# Editing a minibinder against a DMP19 domain protein

The target is a DNA mimic protein DMP19 C-terminal domain-containing protein from Hyphomicrobiaceae.

Target sequence: MDLSRSDDLILDAAWRMSLNKLARDAKGRFSESRLAEEVSDAANTNEPYSTVLIVLSAQGIIDNGGLCAFLESDWPHSPPYDLFTVRCRKIGATASAQAITSAIDWLGLEEPHLEQAKRDALLDDFRDDETGTHLLHKLGASIYDDDVWQKLVDFIKDNSDYFDQQI

Starting binder, 68 residues: RLEELEERYEEIVERAEEYARDFVEDIEDYDPDLTPEQREAIYRYVKNTYLLIYGQGVLRAIREELRR

Predicted structure:
Amino acid sequence: MDLSRSDDLILDAAWRMSLNKLARDAKGRFSESRLAEEVSDAANTNEPYSTVLIVLSAQGIIDNGGLCAFLESDWPHSPPYDLFTVRCRKIGATASAQAITSAIDWLGLEEPHLEQAKRDALLDDFRDDETGTHLLHKLGASIYDDDVWQKLVDFIKDNSDYFDQQI
Amino acid sequence: RLEELEERYEEIVERAEEYARDFVEDIEDYDPDLTPEQREAIYRYVKNTYLLIYGQGVLRAIREELRR
């Protein structure tokens, strides 16, 4: 990867390289079940690829559809939300991790990651409730102000050895 | 407007399919021994992840319009 490229090109190339690296087993063979396992386990340490894939994907959802779209989304294998918050903290996006945590706590579900139907129902009620709409907009604004894209670009550059080999 | 949102979603689907095809072709240049089943699995994963990233917000907007 040419790290002198624009930020958008760096992010796309790193996402593709991360996906390709995470999708391969120890013998270099592609495995869909391996990929699903690697992107679903918060304790998985295949770094820096796991952080790039997860943070870029989460921020992409939030940019395109807000925090509501993120909470309605069901990530492969329905991992606990600390998959996202741990990795946001790794790149220094602590306000984003806190905002996601606050939104999850507001839902009030015991295992929110496993309860897509309940999340959808609460978010439908939330859309009809002006107070709840304001809360999610405020939390989303704090994520926007956390500069996640720049922090992710900086993280990729700080780990350039993992991405330069595939230019 | 509902029709405009549906067009946007269909454009995102087309982009996801193109992105996934390009991704699979890049992998095939590097690993020509992929089976058809492996190629399909890669394609599906990449397309669906792209749709999650770029399409989920448009699907929300469509649902909101249908509620009115």
């Amino acid at each position: 990867m040419d790290l002198s490229r624009s930020d958008d090109l760096i992010l796309d190339a790193a996402w593709r390289m991360s996906l390709n690296k995470l999708a391969r087993d120890a013998k270099g063979r592609f495995s869909e079940s391996r990929l699903a396992e690697e992107v679903s386990d918060a304790a998985n340490t295949n770094e820096p690829y796991s952080t790039v894939l997860i943070v870029l994907s989460a921020q992409g959802i939030i940019d395109n559809g807000g925090l509501c779209a993120f909470l309605e989304s069901d990530w492969p294998h329905s991992p606990p939300y600390d998959l996202f918050t741990v990795r946001c903290r790794k790149i220094g996006a602590t306000a984003s991790a806190q905002a996601i945590t606050s939104a999850i706590d507001w839902l009030g579900l015991e295992e929110p990651h496993l309860e897509q139907a309940k999340r959808d129902a609460l978010l439908d009620d939330f859309r009809d409730d002006e107070t709840g709409t304001h809360l999610l907009h405020k939390l989303g604004a704090s994520i926007y102000d956390d500069d996640v894209w720049q922090k992710l670009v900086d993280f990729i550059k700080d780990n350039s050895d993992y991405f330069d080999q595939q230019i | 407007r509902l029709e405009e949102l549906e067009e946007r979603y269909e454009e995102i689907v087309e982009r996801a399919e193109e992105y996934a095809r390009d991704f699979v072709e890049d992998i095939e240049d590097y690993d020509p021994d992929l089976t058809p089943e492996q190629r399909e699995a890669i394609y599906r994963y990449v397309k669906n992840t792209y749709l999650l990233i770029y399409g989920q917000g448009v699907l929300r907007a469509i649902r909101e319009e249908l509620r009115r």

The site is mostly helical. The binder's first helix lies against target Asp12, Trp15, Arg16, Leu19 and Asn20. Its second helix runs from target Phe30 and Glu32, past Trp15, Gly60 and Trp75, to Glu72, Asp124 and Arg127.

All structures here are predicted, and every judgment about binding is drawn from them, with nothing measured.

## I53L

What happens when leucine replaces Ile53 in the second helix?

Prediction: The design scores below the starting binder. Ile53 packs against target Trp15, Ser57 and Gly60, and its backbone hydrogen-bonds to Asn64. With leucine, the binder has no reliable placement. The two side chains are the same size but branch differently, so shape probably matters here.

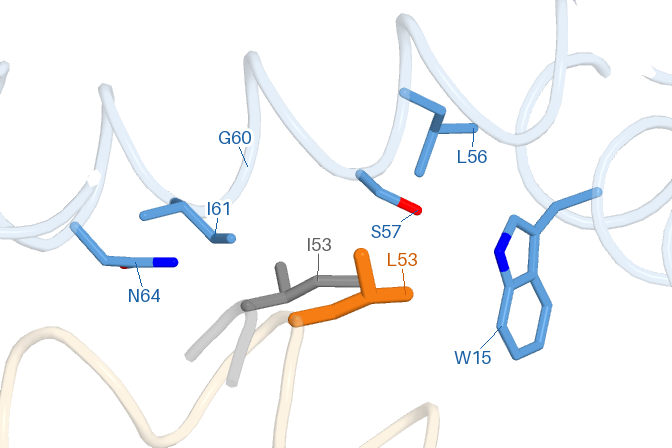
I53L near target Trp15, Ser57, Gly60 and Asn64, with the old side chain gray, the new one orange and target residues blue. Each close-up shows one of several predicted models, with close polar atoms joined by dashes; only those that persist from model to model count as bonds in the text.

## Y30L

How does leucine compare with Tyr30 in the first helix?

Prediction: Y30L scores above the starting binder and is carried forward. Tyrosine has no consistent target contact, and leucine only grazes target Asn20. Elsewhere, binder Ile27 now packs on Asn20 and Gln38 on target Phe30, while Tyr19 loses its packing on Arg16. Removing the ring may let neighboring residues settle closer.

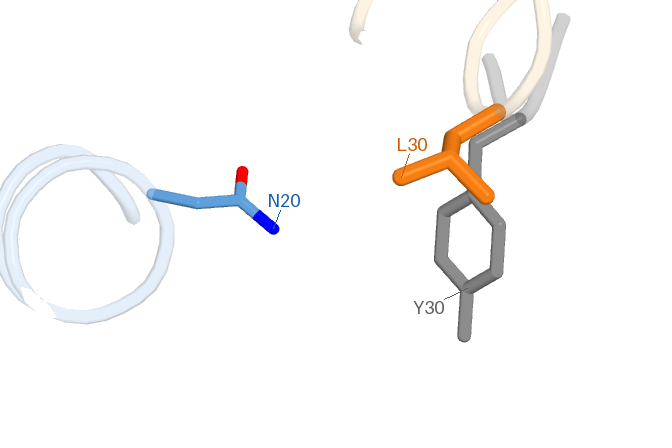
Y30L beside target Asn20.

## I53L, with Leu30 present

What does the same swap do in this new background?

Prediction: It scores far below the best design so far. Ile53 rests on target Ser57 and Gly60, and leucine again leaves the pose uncertain. The repeat suggests that isoleucine's branch near the backbone suits this surface.

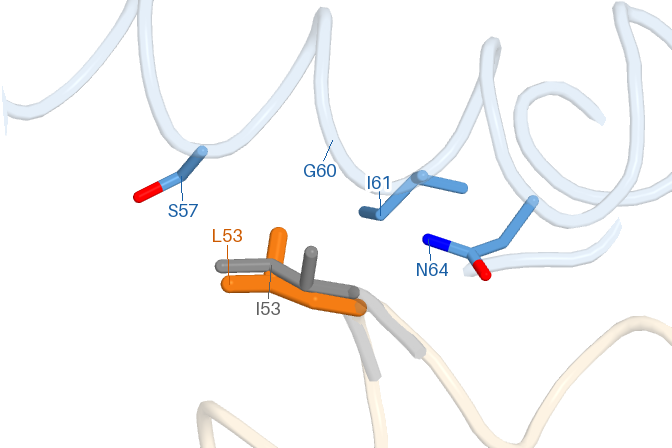
I53L near target Ser57, Gly60, Ile61 and Asn64.

## A41R + G57M

What follows from enlarging two small residues in the second helix?

Prediction: The pair scores far below the best design so far, with no dependable pose. Ala41 had packed on target Glu32, while Gly57 had skimmed Asn64, Gly65 and Ala69. Arginine could pair with Glu32 in principle, but either long side chain might crowd the interface. Their effects cannot be separated.

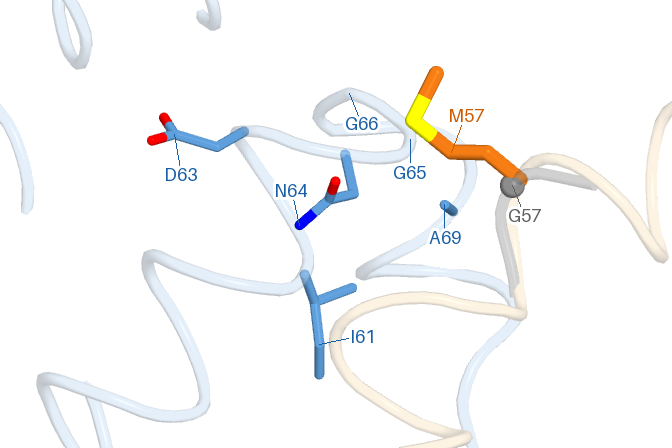
G57M laid onto the earlier design's pose, near target Asn64, Gly65 and Ala69.

## R67Y

How does tyrosine fare in place of Arg67, near the binder's end?

Prediction: The design scores about level with the best so far and is not kept. Arg67 forms a salt bridge with target Asp124 but also sits near the like-charged Arg127. Tyrosine merely brushes Arg127, so losing an attraction and a repulsion together may cancel out.

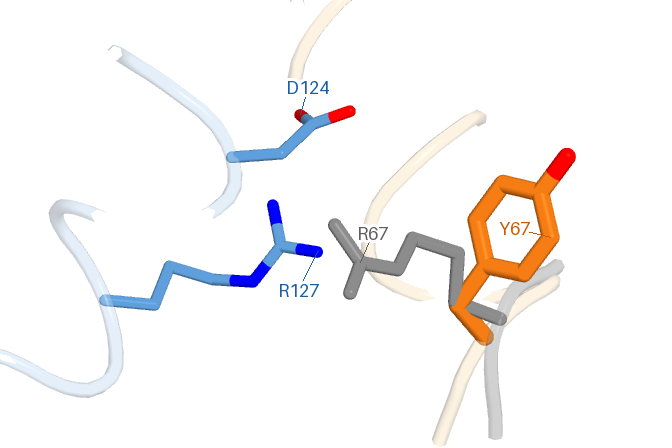
R67Y beside target Asp124 and Arg127.

## R60M

What if methionine replaces Arg60 in the second helix?

Prediction: The score is essentially unchanged, and Arg60 stays. Arginine packs on target Cys68 and Glu72 and forms a salt bridge with the latter. Methionine gives up the bridge but packs on both residues and on Ala69, which may compensate.

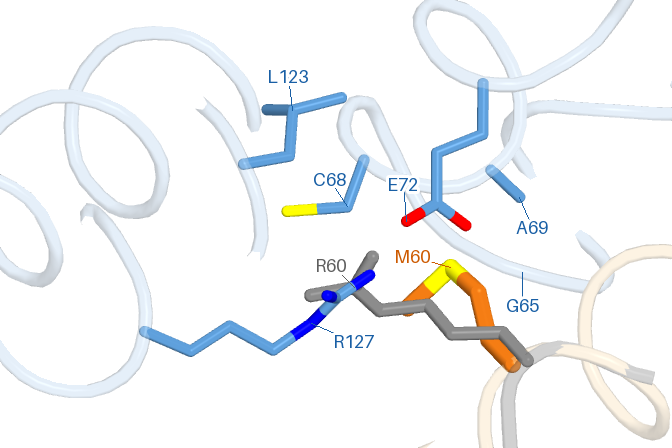
R60M near target Cys68, Ala69 and Glu72.

## R67H

What does histidine do at binder position 67?

Prediction: R67H roughly ties with the best design so far and is set aside. Like tyrosine, histidine loses the salt bridge to target Asp124 and only lightly touches Arg127. This position appears to contribute little on balance.

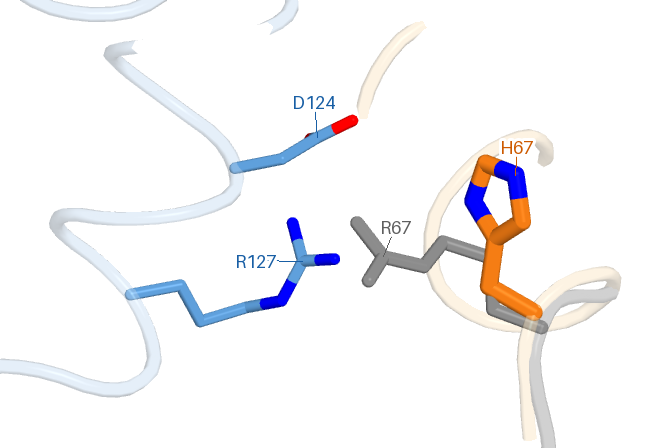
R67H beside target Asp124 and Arg127.

## E64D

What comes of shortening Glu64 in the second helix?

Prediction: This design scores above the best so far and replaces it. Glutamate packs on target Arg127 and forms a salt bridge with it, whereas aspartate keeps only the bridge. A shorter, less flexible acid may be easier to hold in place, though the contacts alone do not explain the gain.

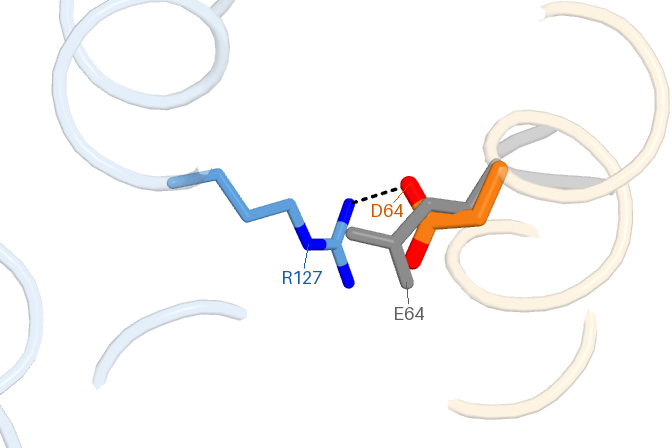
E64D beside target Arg127.

## Q38E

How does a negative charge fare at Gln38, early in the second helix?

Prediction: Q38E scores below the best design so far. Glutamine packs on target Phe30 and hydrogen-bonds to its backbone, while glutamate makes only glancing contact with Phe30 and Leu35. The lost bond is a plausible cause, since glutamate lacks the amide's hydrogen donor and finds no charged partner here.

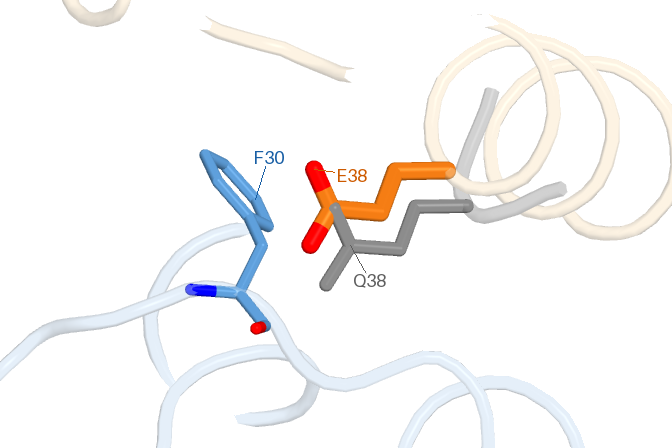
Q38E beside target Phe30.

## V46L

What happens when Val46 in the second helix grows to leucine?

Prediction: The score falls far below that of the best design so far. Valine only just reaches target Leu19, and with leucine no convincing pose emerges. The extra bulk may disturb the interface or the packing between the binder's own helices.

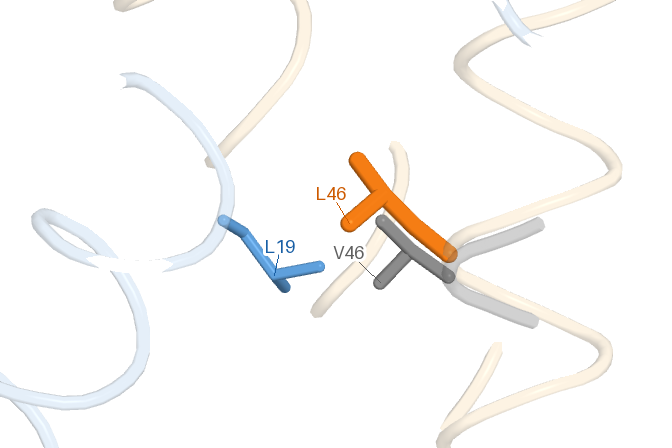
V46L beside target Leu19.

## D22P + D31E

What is the effect of proline in the first helix together with a longer acid in the loop?

Prediction: Together they score far below the best design so far, and the binder's placement becomes uncertain. Asp22 had lightly touched target Arg16, and Asp31 had formed a salt bridge with Arg24. Proline breaks helical hydrogen bonding, which makes it the likelier cause, but neither edit is tested alone.

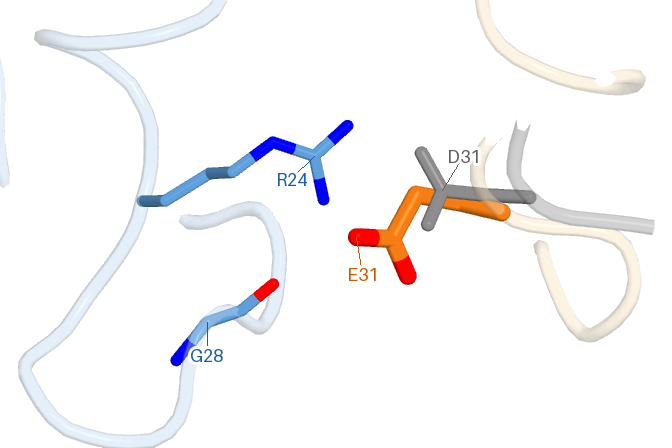
D31E laid onto the earlier design's pose, near target Arg24 and Gly28.

## F23V + Q38E

What happens when Q38E is paired with a smaller residue at Phe23 in the first helix?

Prediction: The combination scores above the best design so far, and both edits are carried forward. Phe23 packs on target Arg16, Leu19 and Ile167, while valine keeps only Arg16. Glu38 loses glutamine's backbone hydrogen bond but now packs on target Phe30 and forms a salt bridge with Arg29. Binder Val46 also gains packing on target Trp15.

Because Q38E alone lowers the score, the gain needs F23V, whether by itself or through the pairing. Removing the ring may let the binder settle so that Glu38 reaches Arg29.

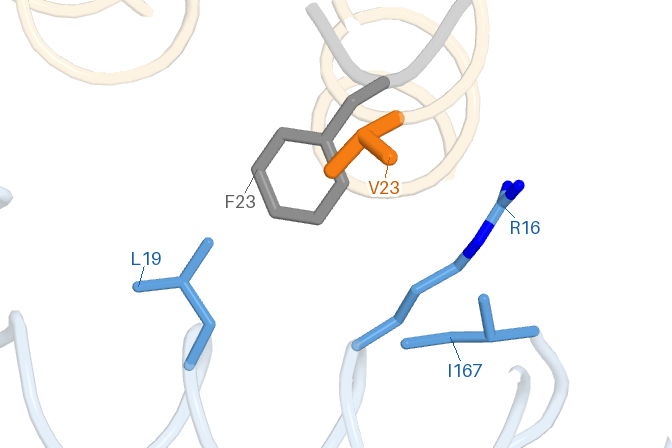
F23V near target Arg16, Leu19 and Ile167.

## T49I

How does isoleucine compare with Thr49, midway along the second helix?

Prediction: T49I scores above the best design so far and is adopted. Threonine packs on target Trp15, and isoleucine extends that contact to Trp75 and Pro76. Binder Tyr45 gains packing on Pro76 too. Trading a hydroxyl for hydrocarbon probably fills this ring-lined patch better.

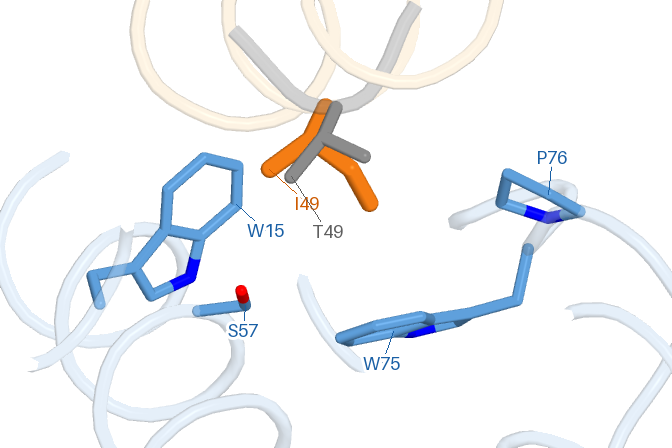
T49I among target Trp15, Ser57, Trp75 and Pro76.

## I27L

What does leucine do in place of Ile27 in the first helix?

Prediction: It scores below the best design so far. Both side chains pack on target Asn20, so the contacts do not account for the drop.

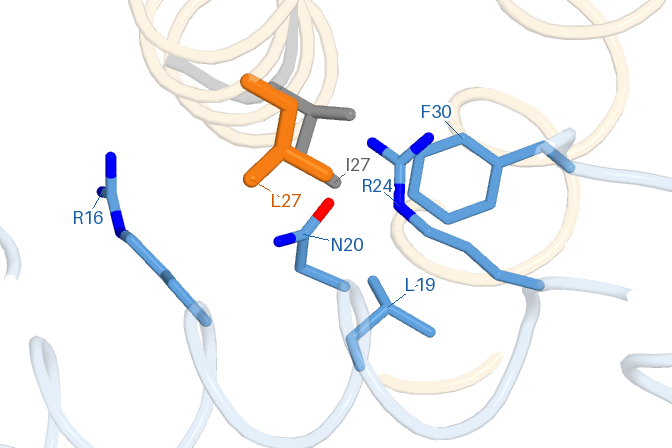
I27L near target Leu19, Asn20 and Phe30.

## N48K

What follows when lysine replaces Asn48 in the second helix?

Prediction: The design scores below the best so far. Asparagine grazes target Pro76, while lysine packs on it and engages Asp74 through a salt bridge and a backbone hydrogen bond. However, the pose shifts. Some further contacts form, but binder Tyr19 loses its hydrogen bond to target Asp12, Asp22 its bridge to Arg16, and Ala41 its packing on Glu32. Those losses may outweigh the local gain.

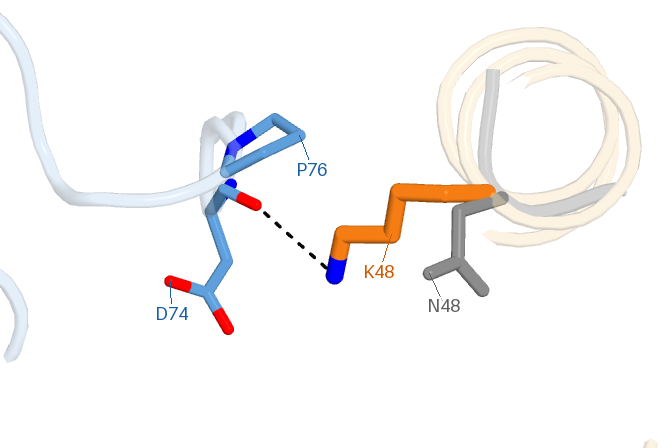
N48K beside target Asp74 and Pro76.

## D22G + D26I

What happens when two acids in the first helix become neutral?

Prediction: This pair lands far below the best design so far. Both aspartates form salt bridges with target Arg16, and Asp26 also packs on Ile167. Gly22 makes no lasting contact, and Ile26 only packs on Arg16. Lost charge pairing is a likely cause, and glycine may also loosen the helix, but the edits are not tested separately.

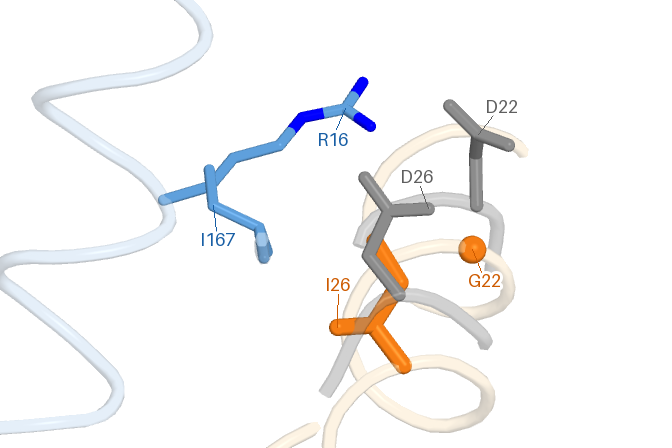
D22G + D26I near target Arg16 and Ile167.

## I27Q + Y45W

How do a polar residue in the first helix and a larger ring in the second fare together?

Prediction: The design scores far below the best so far. Gln27 retains isoleucine's packing on target Asn20 and adds a hydrogen bond. Trp45 keeps tyrosine's contacts with target Trp15, Leu19, Leu35 and Leu53 but loses Pro76. These modest changes do not explain so large a fall, and neither edit can be singled out.

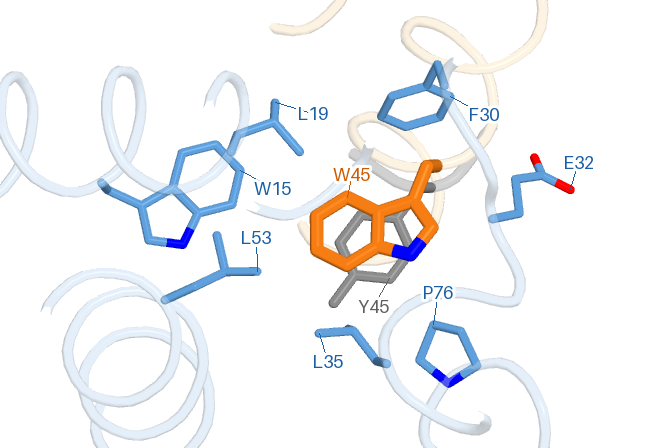
Y45W among target Trp15, Leu19, Leu35, Leu53 and Pro76.

## D33P

What does proline do at Asp33, in the loop between the binder's helices?

Prediction: D33P scores below the best design so far. Neither residue holds a steady contact with the target, so the cause may lie in the loop's shape or its lost charge.

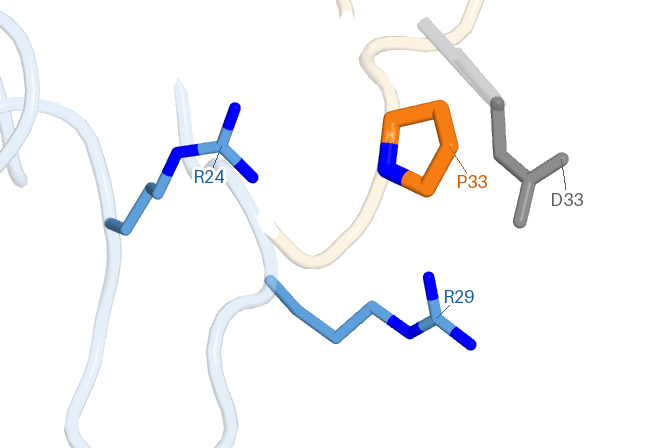
D33P near target Arg24 and Arg29.

## The final design

The best design overall carries F23V + Y30L + Q38E + T49I + E64D. It scores far above the starting binder, and its interface is predicted with confidence.

Final sequence: RLEELEERYEEIVERAEEYARDVVEDIEDLDPDLTPEEREAIYRYVKNIYLLIYGQGVLRAIRDELRR

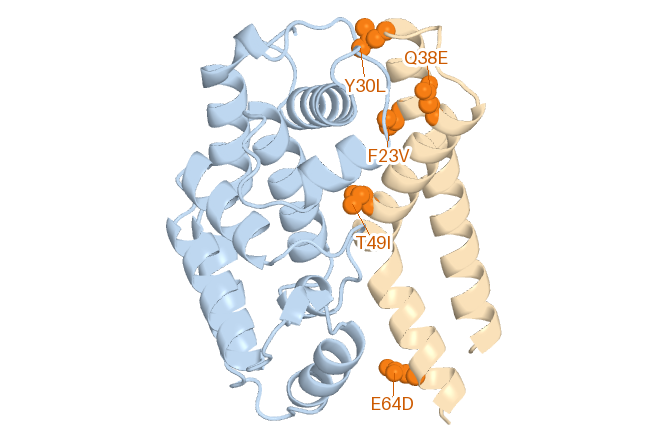
The final complex, with the target pale blue, the binder pale orange and the side chains that differ from the start as orange spheres.

## What this target wants from a binder

The predictions favor a closely fitted hydrophobic center on the second helix. Binder Tyr45, Val46, Ile49 and Leu52 cover the patch around target Trp15, Leu19, Trp75 and Pro76, and Ile53 rests on Gly60. Isoleucine is favored over threonine at 49, and leucine is best avoided at 27, 46 and 53.

Around that center, the modelled interface sets acids against target arginines: binder Asp22 and Asp26 meet Arg16, Asp31 meets Arg24, and Glu38 meets Arg29. Glu38 appears in an improved design only alongside Val23. Binder Tyr19 hydrogen-bonds to target Asp12, and leucine is favored over tyrosine at binder position 30. Aspartate is preferred to glutamate at 64, although its bridge to target Arg127 is not among the final contacts. Positions 60 and 67 tolerate the replacements tried.

The predictions disfavor proline at 33 and lysine at 48, whose new bonds come with a shifted pose. They also disfavor enlarging 41 and 57 together, neutralizing 22 and 26 together, and the pairs D22P + D31E and I27Q + Y45W.